# Substitutions in a nanobody against phosphocarrier protein HPr

Target, phosphocarrier protein HPr from a Bacillota bacterium: MRMKEFTMRITNETGLHARPAARVVILATKFKSQIYALKDGEKADLKSLLALLSLGICQNDQITIRAEGKDENRAVKLITMLLNELNQQ

Starting nanobody binder, numbered sequentially along the chain: DVQLQESGGGLVQAGGSLRLSCAASGSIASMIIVGWWRQAPGKEREFVARILLAELTKLADSVKGRFTISIDSAENTLALQMNRLKPEDTAVYYCFAADLDDYWGQGTQVTVSS

The two are predicted to dock like this:
């Protein structure tokens, strides 16, 4: 099975709340790959703001970004860049 | 396929200012990343400034407080305002844009003399 994953910790104080989550969703929708956020055995479509918010990602949560498709490598690269930027705010 | 064209480079005395501009054949505001990289002789290309998702700005530590990056949506251009220039800012400056692909301009020379 071809896919690309990256696991990271969310460190900003408010977690991945509505505003930063919306930015992640906007970026994810630019890619053709299927993209998911994974937390504690639960999976959310990263192209759905409602699904992403429903994961309840808080400070210090570990999440995995998984992309499956022709642009999977670029998707993971750019989404993790955004998440790292959001962690520094 | 996005084409990028830089302008505004040249020779300036230390302490002076230059404004670089980059025109694009596609919408700059819709790109995932737009920014400026530079390459001095004998060195690797290095990051200068970028805007992510048309709103999240980052500058290299070496240029913070001196350089400003901006998008002009009406003119569809990316700008780099460079103030208090130093000889170590001497480099070829490249406009960069990325969506599903990476696009580079041809570069414009900036030379800062004493």
């Amino acid at each position: 099975m071809r896919m690309k994953e990256f696991t990271m910790r969310i460190t900003n104080e408010t977690g991945l709340h509505a505003r930063p989550a919306a930015r992640v969703v906007i970026l994810a929708t630019k890619f053709k790959s299927q993209i998911y956020a994974l937390k504690d055995g639960e999976k959310a479509d990263l192209k759905s703001l409602l699904a992403l918010l429903s994961l309840g990602i808080c400070q210090n949560d570990q999440i995995t970004i998984r992309a499956e498709g022709k642009d999977e490598n670029r998707a993971v690269k750019l989404i993790t860049m955004l998440l790292n930027e959001l962690n520094q705010q | 396929d996005v084409q990028l064209q830089e302008s505004g480079g040249g020779l300036v005395q230390a302490g002076g200012s230059l404004r670089l501009s980059c025109a694009a054949s596609g919408s700059i505001a819709s790109m995932i990343i737009v920014g400026w990289w530079r390459q001095a002789p004998g060195k690797e290309r290095e990051f200068v400034a970028r805007i992510l998702l048309a709103e999240l700005t980052k500058l290299a530590d070496s240029v913070k407080g001196r350089f400003t990056i901006s998008i002009d949506s009406a003119e569809n251009t990316l700008a780099l305002q460079m103030n208090r220039l130093k000889p170590e800012d001497t480099a070829v400056y490249y406009c960069f844009a990325a969506d599903l692909d990476d696009y580079w301009g041809q570069g414009t020379q900036v030379t800062v003399s004493s």

All structures and effects on binding described here were computed, and none was measured experimentally.

## Round 1: Ile33Phe

With Ile33Phe in place, the binder was predicted to fall far short of the parent sequence, here the starting design. Ile33, in CDR1, had rested against target Met81. The variant gave no reliable binding pose, so a poor fit of the larger ring could only be inferred. Ile33 was kept.

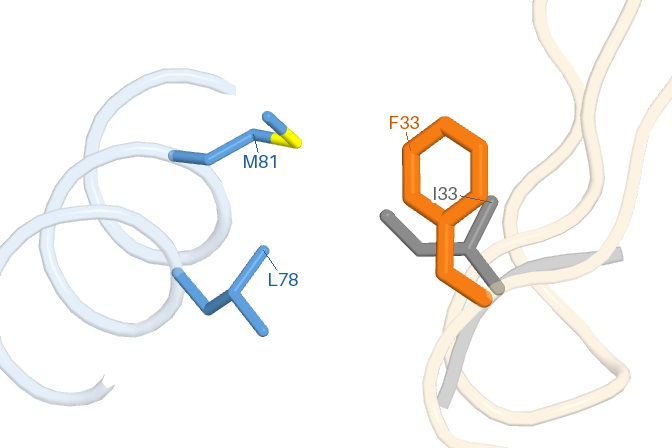
Ile33Phe near target Leu78 and Met81, with the old side chain gray, the new one orange and target residues blue. Throughout, dashed lines are the polar contacts of just the one model drawn; some don't hold up in repeat predictions, and the text doesn't count them.

## Round 2: Leu52Phe

Carrying Leu52Phe, the binder showed better predicted binding than the parent sequence. In CDR2, Leu52 had packed against target Leu82, whereas Phe52 also reached Leu27 and Met81. The broader ring probably covered more of this hydrophobic helical surface. The substitution was carried forward.

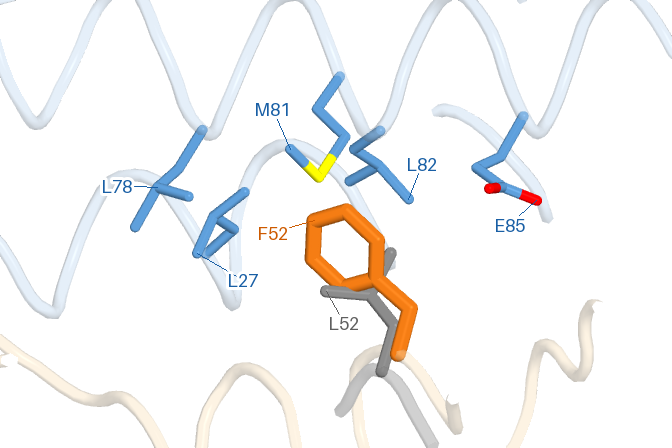
Leu52Phe with target Leu27, Leu78, Met81, Leu82 and Glu85.

## Round 3: Ala98Ile

For the binder carrying Ala98Ile, modeled association with the target was favored over that of the parent sequence. Ala98, in CDR3, had only grazed target Arg74, while Ile98 settled against target Leu78. This nonpolar contact apparently outweighed the loss of packing between binder Leu100 and target Phe31. Ile98 joined the parent sequence.

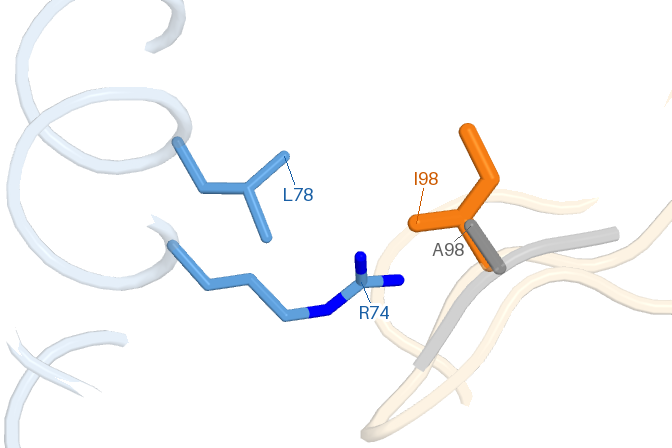
Ala98Ile with target Arg74 and Leu78.

## Round 4: Asp99Leu/Leu100Gln

The change Asp99Leu/Leu100Gln left the predicted hold on the target about as tight as that of the parent sequence. Both CDR3 positions hydrogen-bonded to target Arg74 through the backbone before and after, which may explain their tolerance of different side chains. The pair was not adopted.

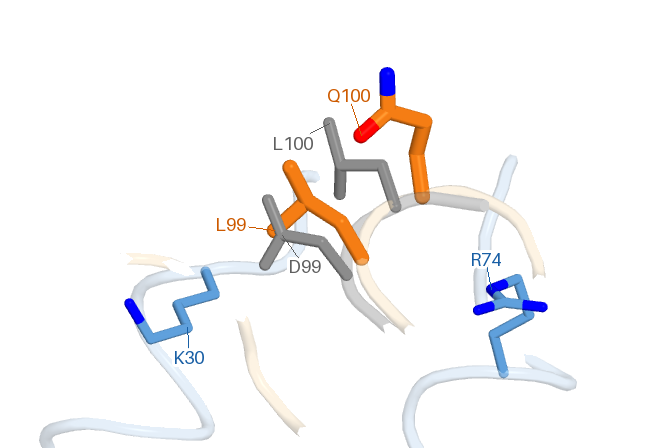
Asp99Leu/Leu100Gln with target Lys30 and Arg74.

## Round 5: Leu53Met/Leu56Tyr

Adding Leu53Met/Leu56Tyr to the parent sequence was predicted to make binding tighter. In CDR2, Leu53 had lain against target Leu27 and Leu82. The flexible Met53 lay along target Arg23, Ile26 and Leu27, with a backbone hydrogen bond to Arg23. Tyr56 packed against target Leu82 and Glu85, which Leu56 had only brushed.

Elsewhere, binder Phe52 traded target Leu27 for Glu85, binder Asp99 gained a salt bridge to target Lys30, and binder Ile98 eased off target Leu78. Fuller coverage of the helices plausibly helped, but neither substitution could be credited alone. Both were carried forward.

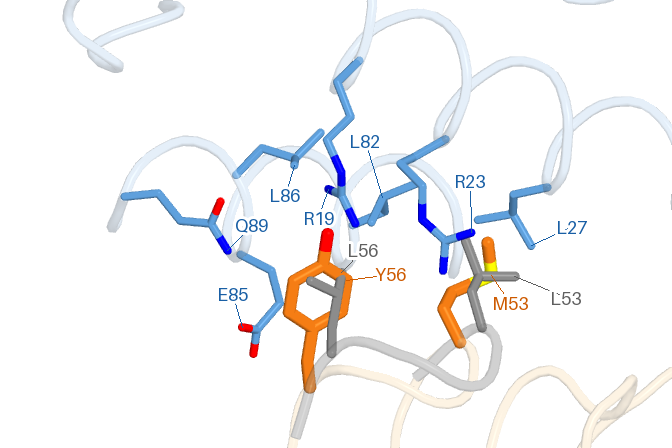
Leu53Met/Leu56Tyr with target residues including Arg23, Leu27, Leu82 and Glu85.

## Round 6: Arg50Met

With Arg50Met in place, the binder underperformed the parent sequence in predicted binding. Arg50, in CDR2, had formed a salt bridge with target Glu85, and the neutral methionine found no lasting contact. Losing the positive charge near this carboxylate was the likely cost, and Arg50 stayed.

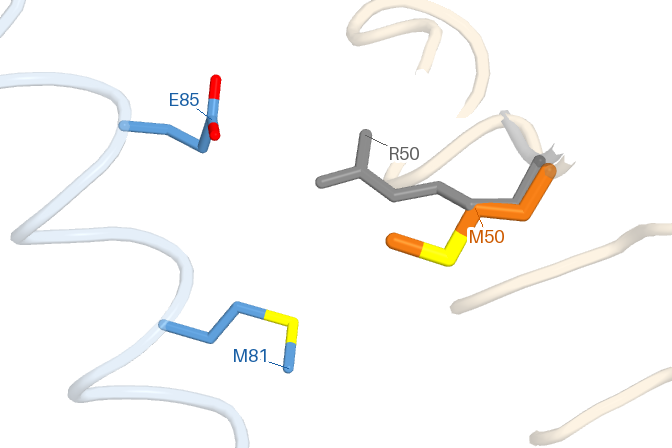
Arg50Met with target Met81 and Glu85.

## Round 7: Ile32Leu/Arg50Trp

Carrying Ile32Leu/Arg50Trp, the binder was severely impaired in predicted binding relative to the parent sequence. Ile32, in CDR1, had nestled among target Leu27, Lys30, Phe31 and Leu78, while Arg50 had paired with target Glu85. The variant could not be placed reliably on the target, leaving open whether altered branching, lost charge or added bulk was responsible. Both substitutions were dropped.

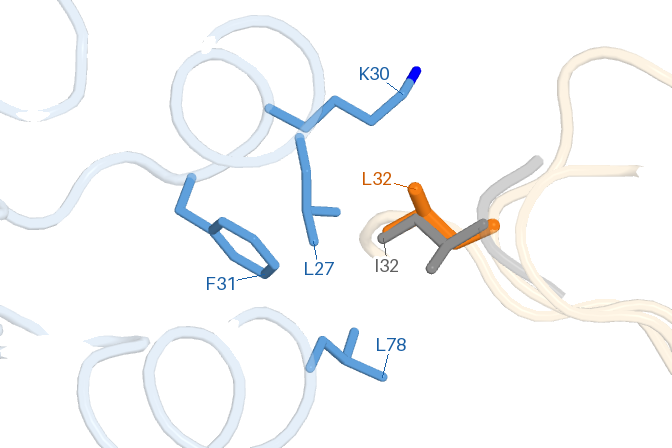
Ile32Leu with target Leu27, Lys30, Phe31 and Leu78.

## Round 8: Asp101Gly

For the binder carrying Asp101Gly, computed association was on par with that of the parent sequence. Glycine preserved this CDR3 position's backbone hydrogen bond to target Arg74, suggesting that the carboxylate had contributed little. The parent sequence was unchanged.

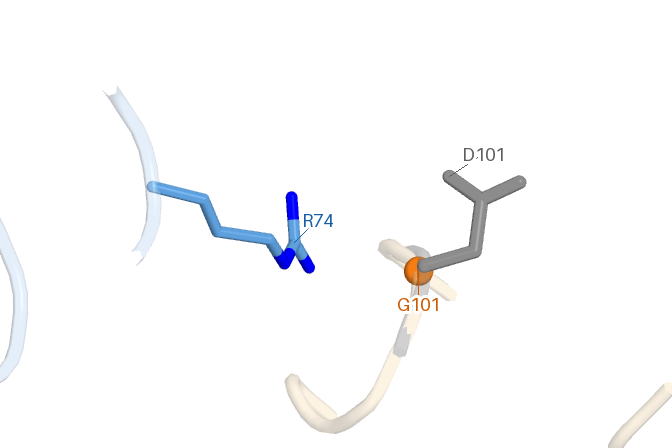
Asp101Gly with target Arg74.

## Round 9: Ile33Trp/Asp99Gly

Adding Ile33Trp/Asp99Gly to the parent sequence was predicted to make binding much weaker. Where Ile33 had contacted target Met81, Trp33 met Leu78 and Leu82 and hydrogen-bonded to Glu85. Gly99 kept the backbone bond to target Arg74 but gave up the salt bridge to Lys30.

The binder also shifted on the target. Its Met53, Tyr56 and Ile98 found new packing, but Ser30 lost its backbone bond to target Lys30, and Ile32 left target Phe31 and Leu78. Together with round 1, this suggested that position 33 had little room for a ring, although Gly99 may have contributed. Neither substitution was kept.

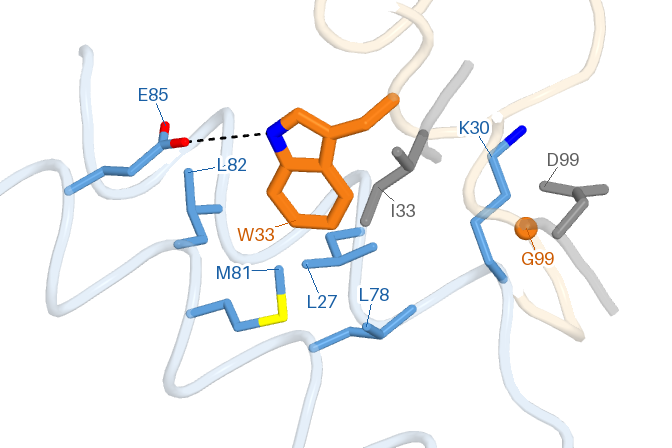
Ile33Trp/Asp99Gly with target Leu27, Lys30, Leu78, Met81, Leu82 and Glu85.

## Round 10: Arg50Lys

The change Arg50Lys made the modeled hold neither appreciably tighter nor looser than that of the parent sequence. Lys50 lacked the salt bridge to target Glu85 and only skimmed Met81, while binder Ile98 regained its packing against target Leu78. Given the methionine result, a nearby positive charge may have sufficed, or the recovered packing may have compensated. Arg50 was retained.

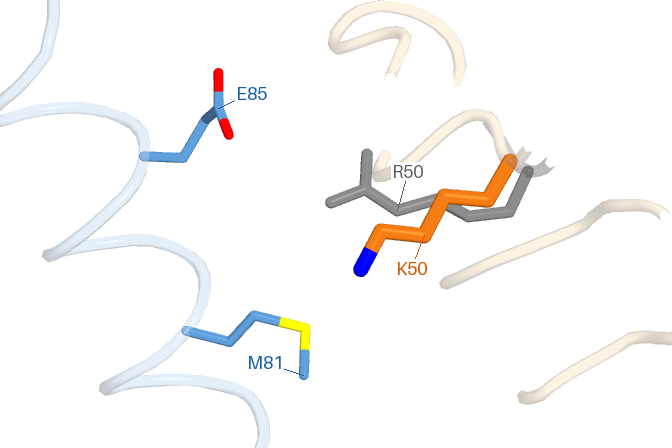
Arg50Lys with target Met81 and Glu85.

## Round 11: Glu55Tyr/Ile98Glu

With Glu55Tyr/Ile98Glu in place, the binder roughly matched the parent sequence in predicted binding. Glu55, in CDR2, had formed salt bridges with target Arg19 and Arg23, whereas Tyr55 hardly reached Arg23. Glu98, replacing a loosely engaged isoleucine, packed against target Arg74 and Leu78 and formed salt bridges with Arg74 and Lys77.

Binder Ile33, Arg50 and Leu100 gained packing, while Met53 and Asp99 lost their polar contacts. Gains and losses may have cancelled, and the pair was set aside.

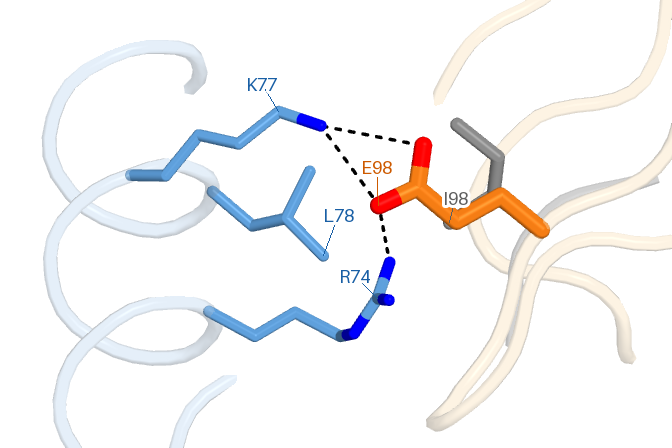
Ile98Glu with target Arg74, Lys77 and Leu78.

## Round 12: Tyr56Ala/Leu100Val

Carrying Tyr56Ala/Leu100Val, the binder was predicted to bind far more poorly than the parent sequence. Ala56 retained only a faint touch on target Glu85, where the tyrosine had covered Leu82 and Glu85. Val100 preserved the backbone bond to target Arg74. Removal of the ring was therefore the likelier cause, though it was not tested alone. Both substitutions were discarded.

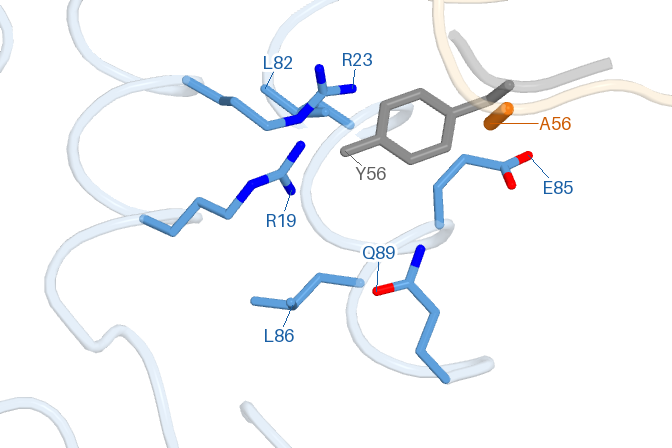
Tyr56Ala with target Arg19, Arg23, Leu82, Glu85, Leu86 and Gln89.

## Round 13: Ile98Tyr/Asp102Asn

For the binder carrying Ile98Tyr/Asp102Asn, predicted association was comparable to that of the parent sequence. Tyr98 leaned on target Arg74 and Leu78, which Ile98 had scarcely touched. Nearby in CDR3, neutral Asn102 lost the aspartate's salt bridge to target Arg74 and found no stable replacement.

Binder Leu100 took over from Ile32 against target Phe31, Ile33 left target Met81, and Asp99 lost its backbone bond to target Arg74. The new packing possibly offset these losses. The parent sequence stood.

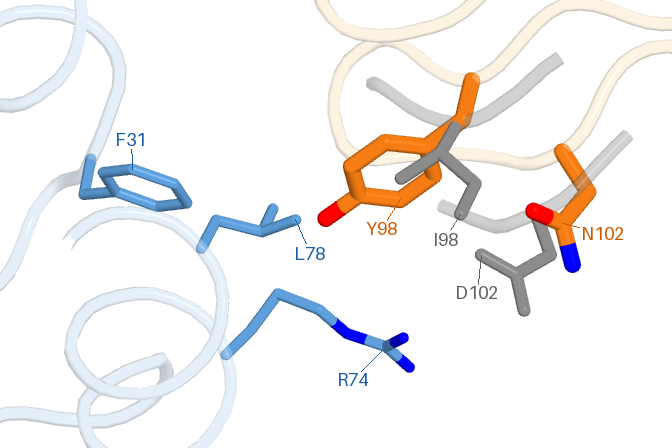
Ile98Tyr/Asp102Asn with target Phe31, Arg74 and Leu78.

## Round 14: Ser30Tyr

Adding Ser30Tyr to the parent sequence made essentially no difference to computed binding. This CDR1 position kept its backbone hydrogen bond to target Lys30, and the ring added no contact. Ser30 remained.

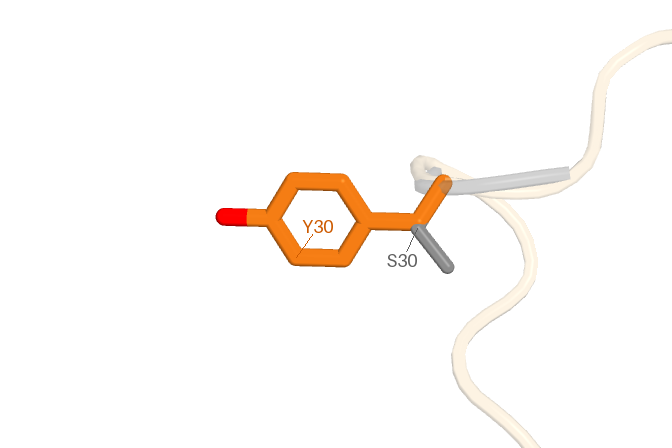
Ser30Tyr, with no target residue near enough to be drawn.

## Round 15: Ile32Phe

With Ile32Phe in place, the binder was predicted to underperform the parent sequence by a wide margin. Phe32 contacted target Leu27, Lys30, Phe31 and Leu78, just as isoleucine had, and binder Leu100 gained packing against Phe31. However, binder Ser30 and Asp99 lost their polar links to target Lys30, and Asp101 lost its backbone bond to target Arg74. The ring seemed to fit only at its neighbors' expense, and Ile32 was kept.

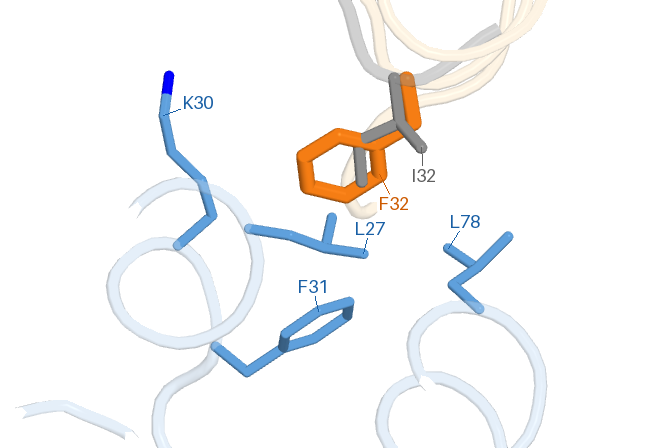
Ile32Phe with target Leu27, Lys30, Phe31 and Leu78.

## Round 16: Arg50Tyr/Tyr56Leu

The change Arg50Tyr/Tyr56Leu left the predicted hold much looser than that of the parent sequence. Tyr50 replaced the salt bridge to target Glu85 with a hydrogen bond. Leu56 lacked the former ring's packing and merely grazed target Leu82, Glu85, Leu86 and Gln89. Binder Ile98 regained target Leu78, while Ile32 lost target Phe31. Lost charge and thinner packing probably both mattered. The pair was rejected.

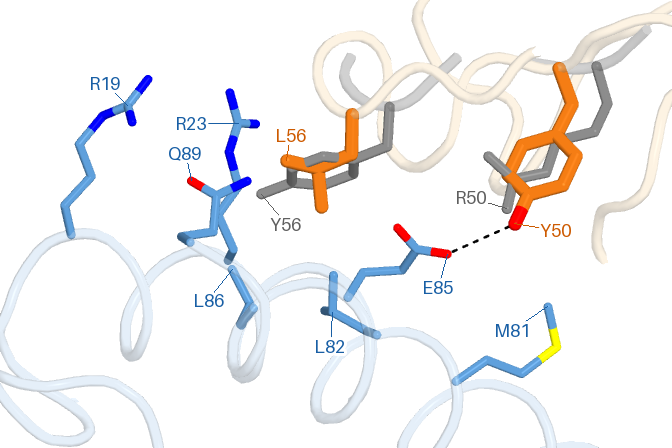
Arg50Tyr/Tyr56Leu with target residues including Met81, Leu82, Glu85, Leu86 and Gln89.

## The final design

The best design emerged in round 5 and carried Leu52Phe/Leu53Met/Leu56Tyr/Ala98Ile. It was predicted to bind far better than the starting nanobody, with a confidently modeled interface.

Final sequence: DVQLQESGGGLVQAGGSLRLSCAASGSIASMIIVGWWRQAPGKEREFVARIFMAEYTKLADSVKGRFTISIDSAENTLALQMNRLKPEDTAVYYCFAIDLDDYWGQGTQVTVSS

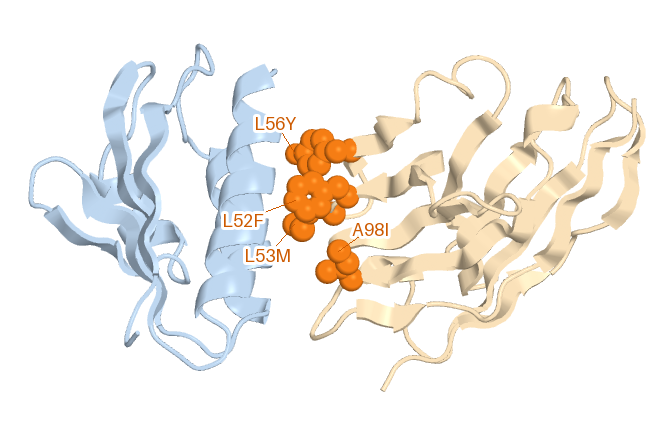
The whole final complex, with the target pale blue, the binder pale orange and side chains that differ from the start as orange spheres.

## What this target wants from a binder

The predictions favored broad CDR2 packing across the target's helices: an aromatic Phe52 against target Met81, Leu82 and Glu85, together with a flexible Met53 and an aromatic Tyr56, which were introduced only as a pair. In CDR1 they favored compact isoleucines, with Ile32 among target Leu27, Lys30, Phe31 and Leu78, and Ile33 on target Met81. At binder position 98, near target Leu78, isoleucine did better than alanine.

Around this core, the models preferred arginine or lysine at binder position 50, near target Glu85. Binder Glu55, Asp99 and Asp102 paired with basic target residues, though none was shown to be essential. Binder positions 30, 100 and 101 made backbone bonds and tolerated some different side chains.

The changes to avoid, according to the predictions, were aromatic rings at binder positions 32 and 33, an uncharged residue at 50 and, probably, a smaller side chain at 56.